Fitting a minibinder to a Bacillales ferredoxin

The surface that the binder covered on this Bacillales ferredoxin was built from a cysteine-containing loop, a short helix rich in glycine and alanine, and a neighbouring acidic helix. Prolines and an aspartate-bearing strand completed the site. All structures and binding effects described here were inferred by computation, and none was observed in an experiment.

The target sequence: MSKYTIIDKNTCIACGTCGAIAPDIYDYDDDGIAYAILDNNKGIVKVPEEFLDDIEEACEGCPTDSLKVADKPFGNDI

The starting design, a helical minibinder of 83 residues: PSPRLWSKEIVIKVVEHIAKTVKKTKDLKKLMIAIEHLLERVGDDSEVKNLIKEAIKAAAKGDSKSLDKIYELFEKILSVLIN

Here is the predicted structure of the unmutated complex.
Amino acid sequence: MSKYTIIDKNTCIACGTCGAIAPDIYDYDDDGIAYAILDNNKGIVKVPEEFLDDIEEACEGCPTDSLKVADKPFGNDI
Amino acid sequence: PSPRLWSKEIVIKVVEHIAKTVKKTKDLKKLMIAIEHLLERVGDDSEVKNLIKEAIKAAAKGDSKSLDKIYELFEKILSVLIN
Repeated sequence: MSKYTIIDKNTCIACGTCGAIAPDIYDYDDDGIAYAILDNNKGIVKVPEEFLDDIEEACEGCPTDSLKVADKPFGNDI
Repeated sequence: PSPRLWSKEIVIKVVEHIAKTVKKTKDLKKLMIAIEHLLERVGDDSEVKNLIKEAIKAAAKGDSKSLDKIYELFEKILSVLIN
């Protein structure tokens, strides 16, 4: 199963929960805004299967729906 | 200058998520950062703020009981916010 993830930095309110649950996938910039570590927030690198539960849990808790998870890469128009 | 406050609705969602997932956290330092962000964004409710501060202290200790203490505090915070 292929999953991809990205943070919408324009809507992220720096809630901080995604990095606590999935620290191997998400970290924070200097303003506390989350970003996906694997591809510098491009959403084009497949998430390793061992972290899929973590990103799903983090996604469920994002209060602004800024954390995206998809079956296809996000980078079609960046 | 104060940080931008979150609406009560957003605060409740963040508190609920932390309470549900605290025992699954893989990085206590990042959990503490999330709790500190929450403290900066909560409005004038001193009871909620004091409980959040207690959770930060528990996270900073980082001992074997820290996650259980944080869980208990967040359940109490949620109860206060919903009432």

At the outset, the binder's first helix laid Ile10, Lys13 and Val14 against target Pro63. The following loop crossed target Ala20 and Pro23, and the second helix ran past target Gly16. Each mutant was compared with the working design, the best one found up to that point.

The first mutant, H17Y with K24E, was predicted to impair binding and was set aside. It had no reliable pose. In the binder's first helix, His17 had hydrogen-bonded to target Thr17 and the backbone of target Glu57, while Lys24 in the loop had formed a salt bridge with Glu57. Tyrosine may have been too large, or the new glutamate may have been repelled.

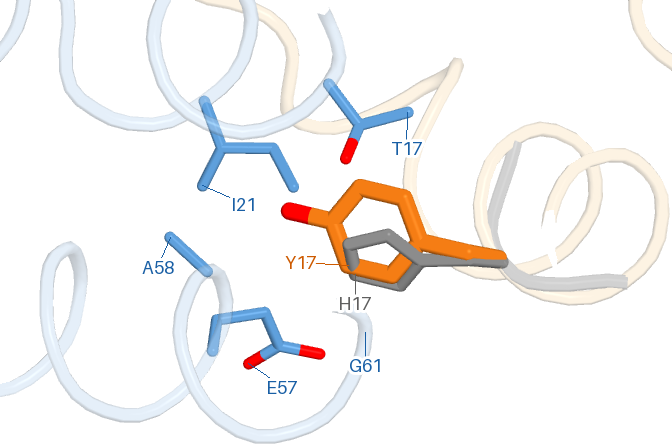
H17Y laid onto the earlier pose near target Thr17, Glu57 and Gly61, with the old side chain gray, the new one orange and target residues blue. The close-ups each come from a single predicted structure, whose polar contacts are dashed; the text follows the consensus of the predictions, so the two can differ.

V14I with K26V scored about level with the working design, which stayed. Binder Ile14 reached target Cys15 as well as Pro63. In the loop, Val26 still touched target Pro23 but lacked the lysine's salt bridge to target Asp54 and its backbone bond to target Ala20. Better packing may have offset lost polar contacts.

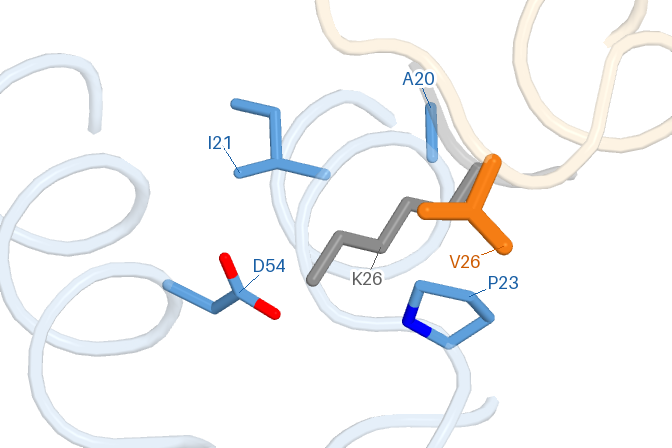
K26V beside target Ala20, Pro23 and Asp54.

I10L with L31H was a poorer predicted binder and was dropped. Binder Ile10 had rested on target Ile13 and Pro63, and Leu31, in the second helix, on target Ala20. The mutant could not be placed with confidence. Either a differently branched side chain or a polar ring may have fitted these nonpolar patches badly.

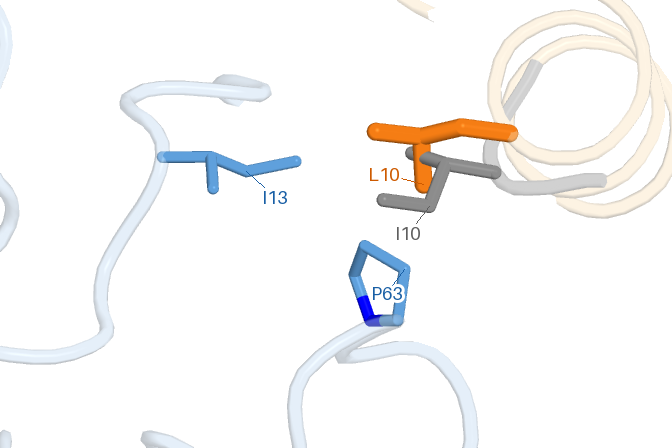
I10L beside target Ile13 and Pro63.

K24R left predicted binding essentially unchanged and was not adopted. The binder's arginine preserved the salt bridge to target Glu57 and also lay against that residue, suggesting that either positive side chain could serve.

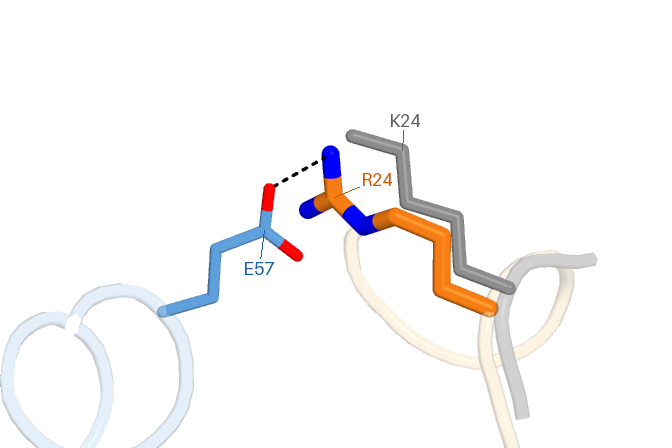
K24R beside target Glu57.

K20R with H37N was superior by the score and became the working design. In the binder's first helix, Lys20 had lacked a steady partner, whereas Arg20 formed a salt bridge with target Glu57. In the second helix, Asn37 kept the histidine's hydrogen bond to the backbone of target Ala14. The added charge pair was a plausible cause, although neither mutation was tried alone.

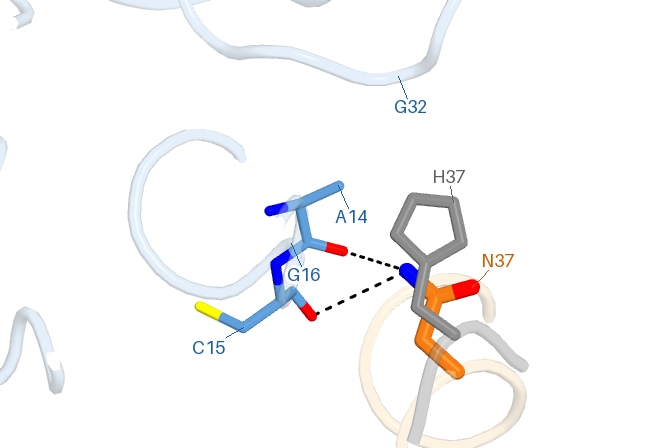
H37N beside target Ala14, Cys15 and Gly16.

K26H with D27W scored far below the working design and was discarded. Both binder loop residues had touched target Pro23, and Lys26 had paired with target Asp54. No dependable pose emerged to explain the result. Since valine at position 26 had been tolerated in an earlier pair, crowding by the new rings seemed likelier than loss of charge alone.

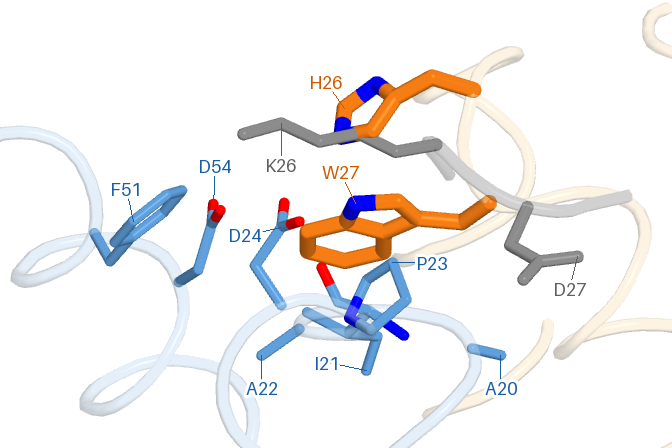
K26H and D27W laid onto the earlier pose near target Ala20, Pro23 and Asp54.

T21I was predicted to stabilize the complex and was carried forward. In the binder's first helix, the isoleucine touched the target's own Ile21 and Glu57, just as the threonine had by this stage. Binder Lys24 now also leaned on target Ile21. Replacing a hydroxyl with hydrocarbon probably gave that nonpolar target side chain a better match.

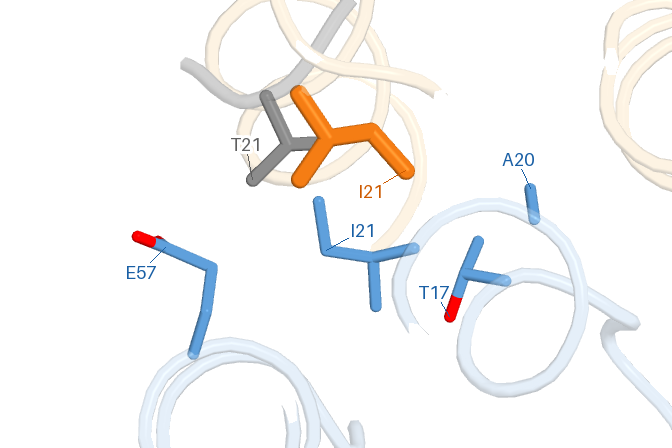
T21I beside target Ala20, Ile21 and Glu57.

K13S with K24E was inferior by the score and was not kept. Binder Lys13 had lain across target Pro63, which the short serine only grazed. Glu24 lost the salt bridge to target Glu57 and most of the contact with target Ile21. Both mutants carrying K24E had now scored lower, consistent with charge repulsion, though each had included another mutation.

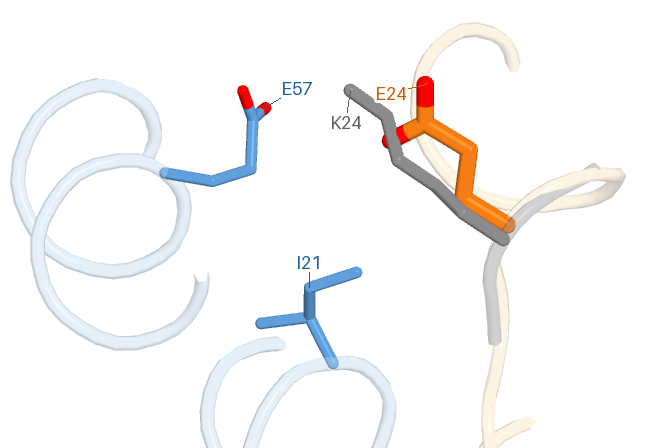
K24E beside target Ile21 and Glu57.

T25V with D27S gave a better predicted binder, which took over as the working design. In the binder's loop, Val25 traded the threonine's hydrogen bond to the backbone of target Ala20 for nonpolar contact with that residue. Ser27 stayed against target Pro23 and gained a backbone-to-backbone bond with Ala20, while binder Leu31 drew away from Ala20. The loop may have settled better, and shedding a negative charge may have suited this acidic target.

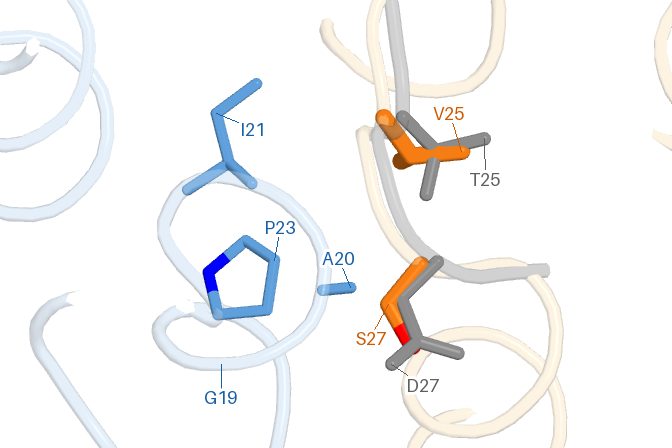
T25V and D27S beside target Gly19, Ala20, Ile21 and Pro23.

V14I with A59V was predicted to improve binding, and both mutations were retained. Once again the extra carbon of binder Ile14 extended its reach from target Pro63 to Cys15. Position 59, in the binder's third helix, had no regular target contact before or after. The added packing was the visible explanation, but an indirect contribution from Val59 remained possible.

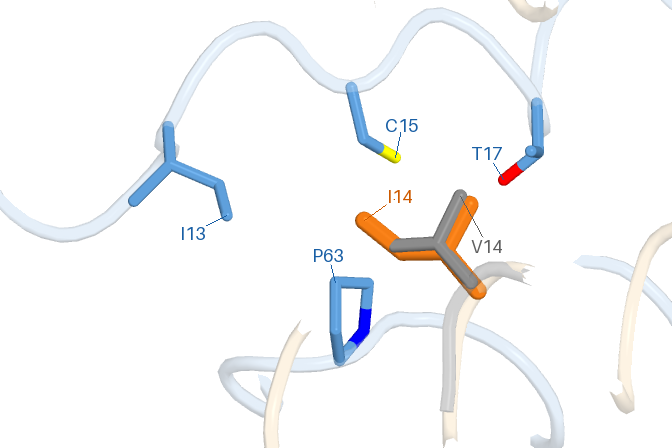
V14I beside target Cys15, Thr17 and Pro63.

L31F, F74L and S79K together were predicted to destabilize the complex, so the working design stood. Binder Phe31 rested on target Ala20, which the leucine now only brushed. Positions 74 and 79, in the binder's fourth helix, made no lasting target contact in either form. Binder Lys24 lost its packing against target Glu57, but the contacts offered no clear explanation.

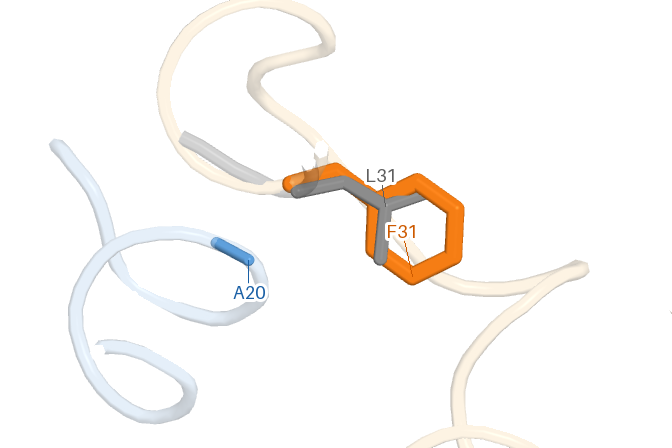
L31F beside target Ala20.

I10T with A34Y was far inferior by the score and was rejected. Binder Ile10 had covered target Pro63, and Ala34, in the second helix, had sat against target Gly16 and Thr17. The mutant had no trustworthy pose. An alanine facing a glycine suggested a close approach with little room for tyrosine, while threonine would have offered the proline less nonpolar surface.

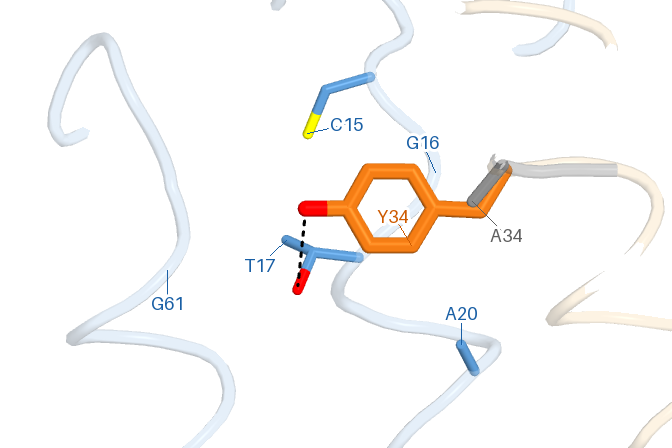
A34Y beside target Gly16, Thr17 and Ala20.

L5Y, M32E and I52L together scored above the working design and replaced it. These positions, in the binder's opening loop, second helix and third helix, had no steady target contact before or after. Elsewhere, binder Asn37 gained a hydrogen bond to the backbone of target Cys15, and binder Lys24 slipped off target Ile21. Any benefit was probably indirect and could not be assigned to one mutation.

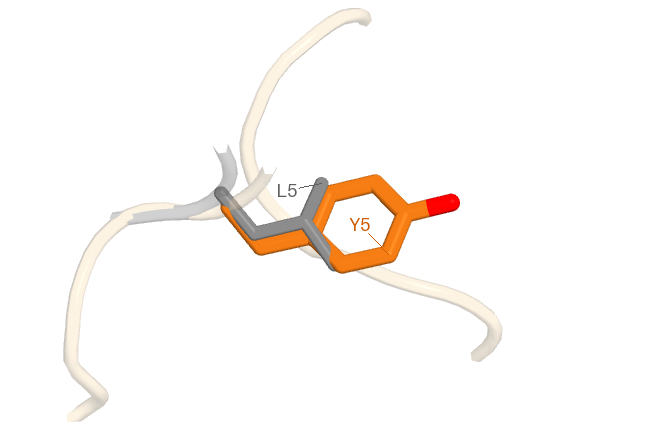
L5Y, with no target residue close enough to be drawn.

E16S with L31F made little difference to the score and was passed over. Position 16, in the binder's first helix, engaged the target in neither form, while Phe31 again settled on target Ala20. Binder His17 exchanged its hydrogen bonds to the backbones of target Glu57 and Gly61 for packing against target Thr17 and Glu57, with no evident net gain.

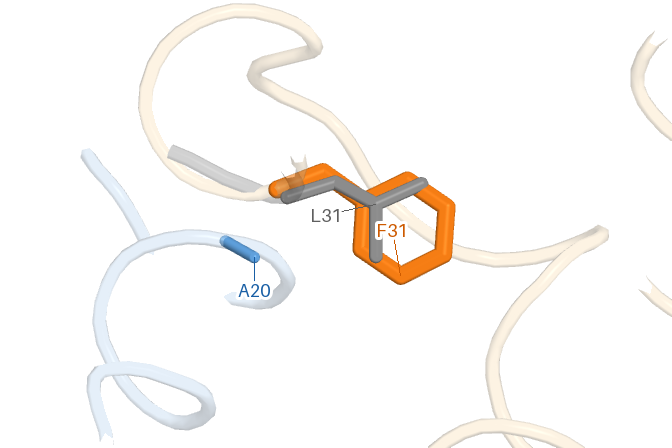
L31F beside target Ala20.

I10V with V25Y was predicted to weaken binding and went no further. Binder Val10 still reached target Pro63. Tyr25, however, only skimmed target Ala20 and Ile21, whereas the valine had sat against Ala20. The ring may have been a poor shape for this spot, though the shorter side chain at position 10 could also have contributed.

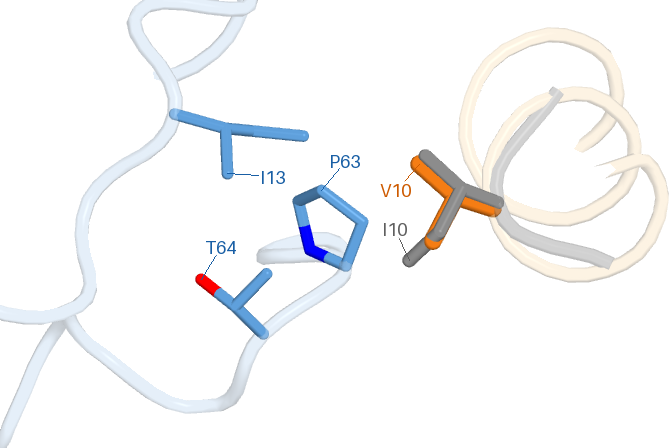
I10V beside target Ile13, Pro63 and Thr64.

L38F scored below the working design and was left out. Neither side chain at this position in the binder's second helix made steady contact with the target. Neighbouring Asn37 lost its bond to the backbone of target Cys15, although binder Lys30 gained contacts with target Pro23. The larger ring may have nudged the helix out of place.

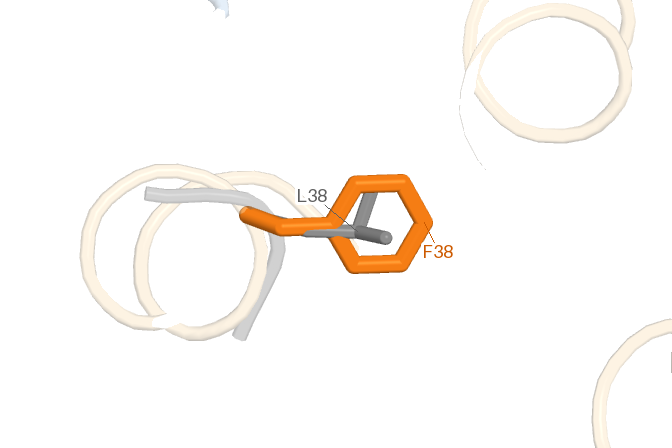
L38F, with no target residue close enough to be drawn.

I18M, L31F and S64K made a poorer predicted binder and were not taken up. In the binder's first helix, Met18 touched target Thr17 as the isoleucine had. Phe31 again met target Ala20, and position 64, in the fourth helix, stayed out of steady contact. Binder His17 gained a hydrogen bond to target Glu57 but lost its bond to the backbone of target Gly61, and binder Asn37 lost its bond to target Cys15. Those losses may have mattered, but which mutation caused them was unclear.

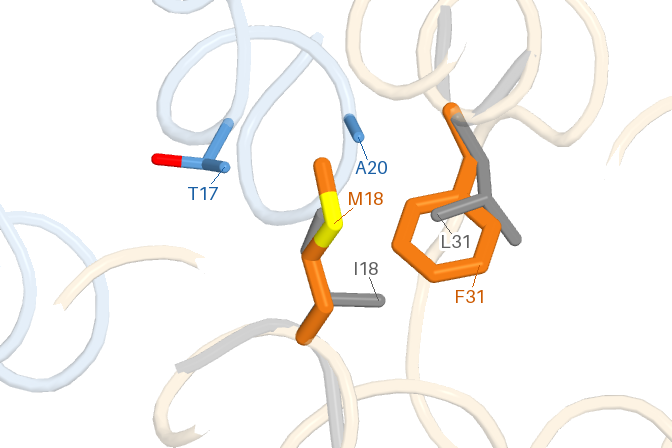
I18M and L31F beside target Thr17 and Ala20.

I10V with K26E was predicted to impair binding, leaving the working design unchanged. This time binder Val10 made only glancing contact with target Pro63 and Ile13. Glu26 kept the backbone bond to target Ala20 and the contact with target Pro23, but it gave up the salt bridge and brought negative charge close to target Asp24 and Asp54. Repulsion and looser packing were both plausible causes.

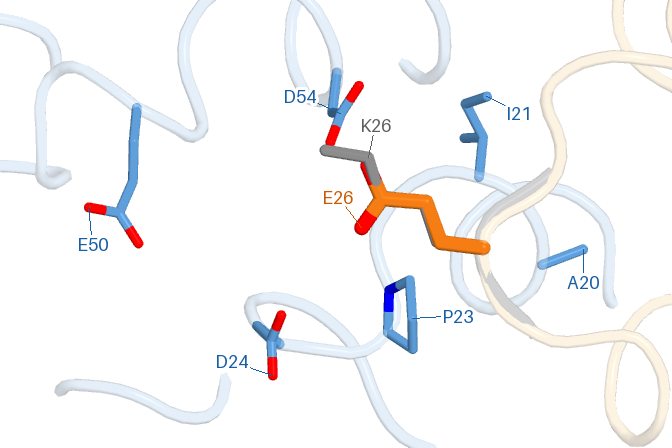
K26E beside target Pro23, Asp24 and Asp54.

The best design overall therefore carried L5Y, V14I, K20R, T21I, T25V, D27S, M32E, H37N, I52L and A59V. It scored far above the starting design, and its interface was predicted with confidence.

Its sequence: PSPRYWSKEIVIKIVEHIARIVKKVKSLKKLEIAIENLLERVGDDSEVKNLLKEAIKAVAKGDSKSLDKIYELFEKILSVLIN

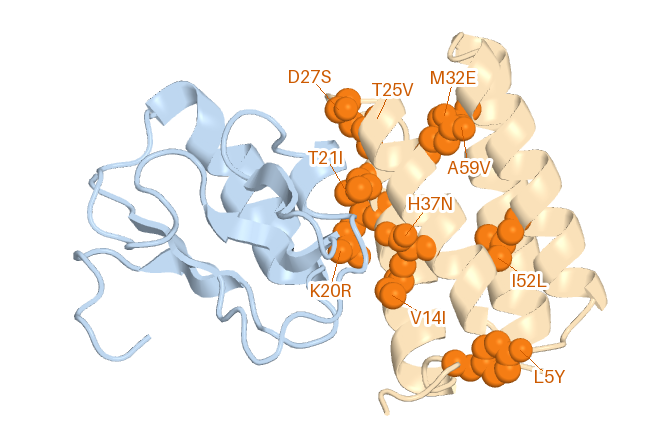
The whole final complex, with the target pale blue, the binder pale orange and side chains that differ from the start as orange spheres.

Taken together, the predictions favored compact nonpolar side chains over the target's nonpolar patches: binder Ile10 and Ile14 on target Pro63, Ile21 on the target's Ile21, and Val25 on target Ala20. Binder Trp6, Lys13 and Ile18 added packing. Of the retained mutations, only T21I was tested alone, so the other preferences were less certain.

Toward the acidic residues, the predictions favored positive charge, with binder Arg20 and a lysine or arginine at position 24 facing target Glu57, and binder Lys26 facing target Asp54. Binder Lys30, never varied, paired with target Asp27. Exposed target backbone was met by binder His17 at Glu57 and Gly61, by binder Asn37 at Ala14 and Cys15, and by the main chain of binder Lys26 and Ser27 at Ala20.

The predictions argued against glutamate at binder positions 24 and 26, against replacing Ile10, and against large rings at positions 17, 25, 27, 34 and 38, although only the last of these was isolated. Phenylalanine at position 31 added contact but never appeared in a higher-scoring mutant. What the predictions favored was a snug fit, with small side chains where the backbones came close and positive ones reaching toward the target's acids.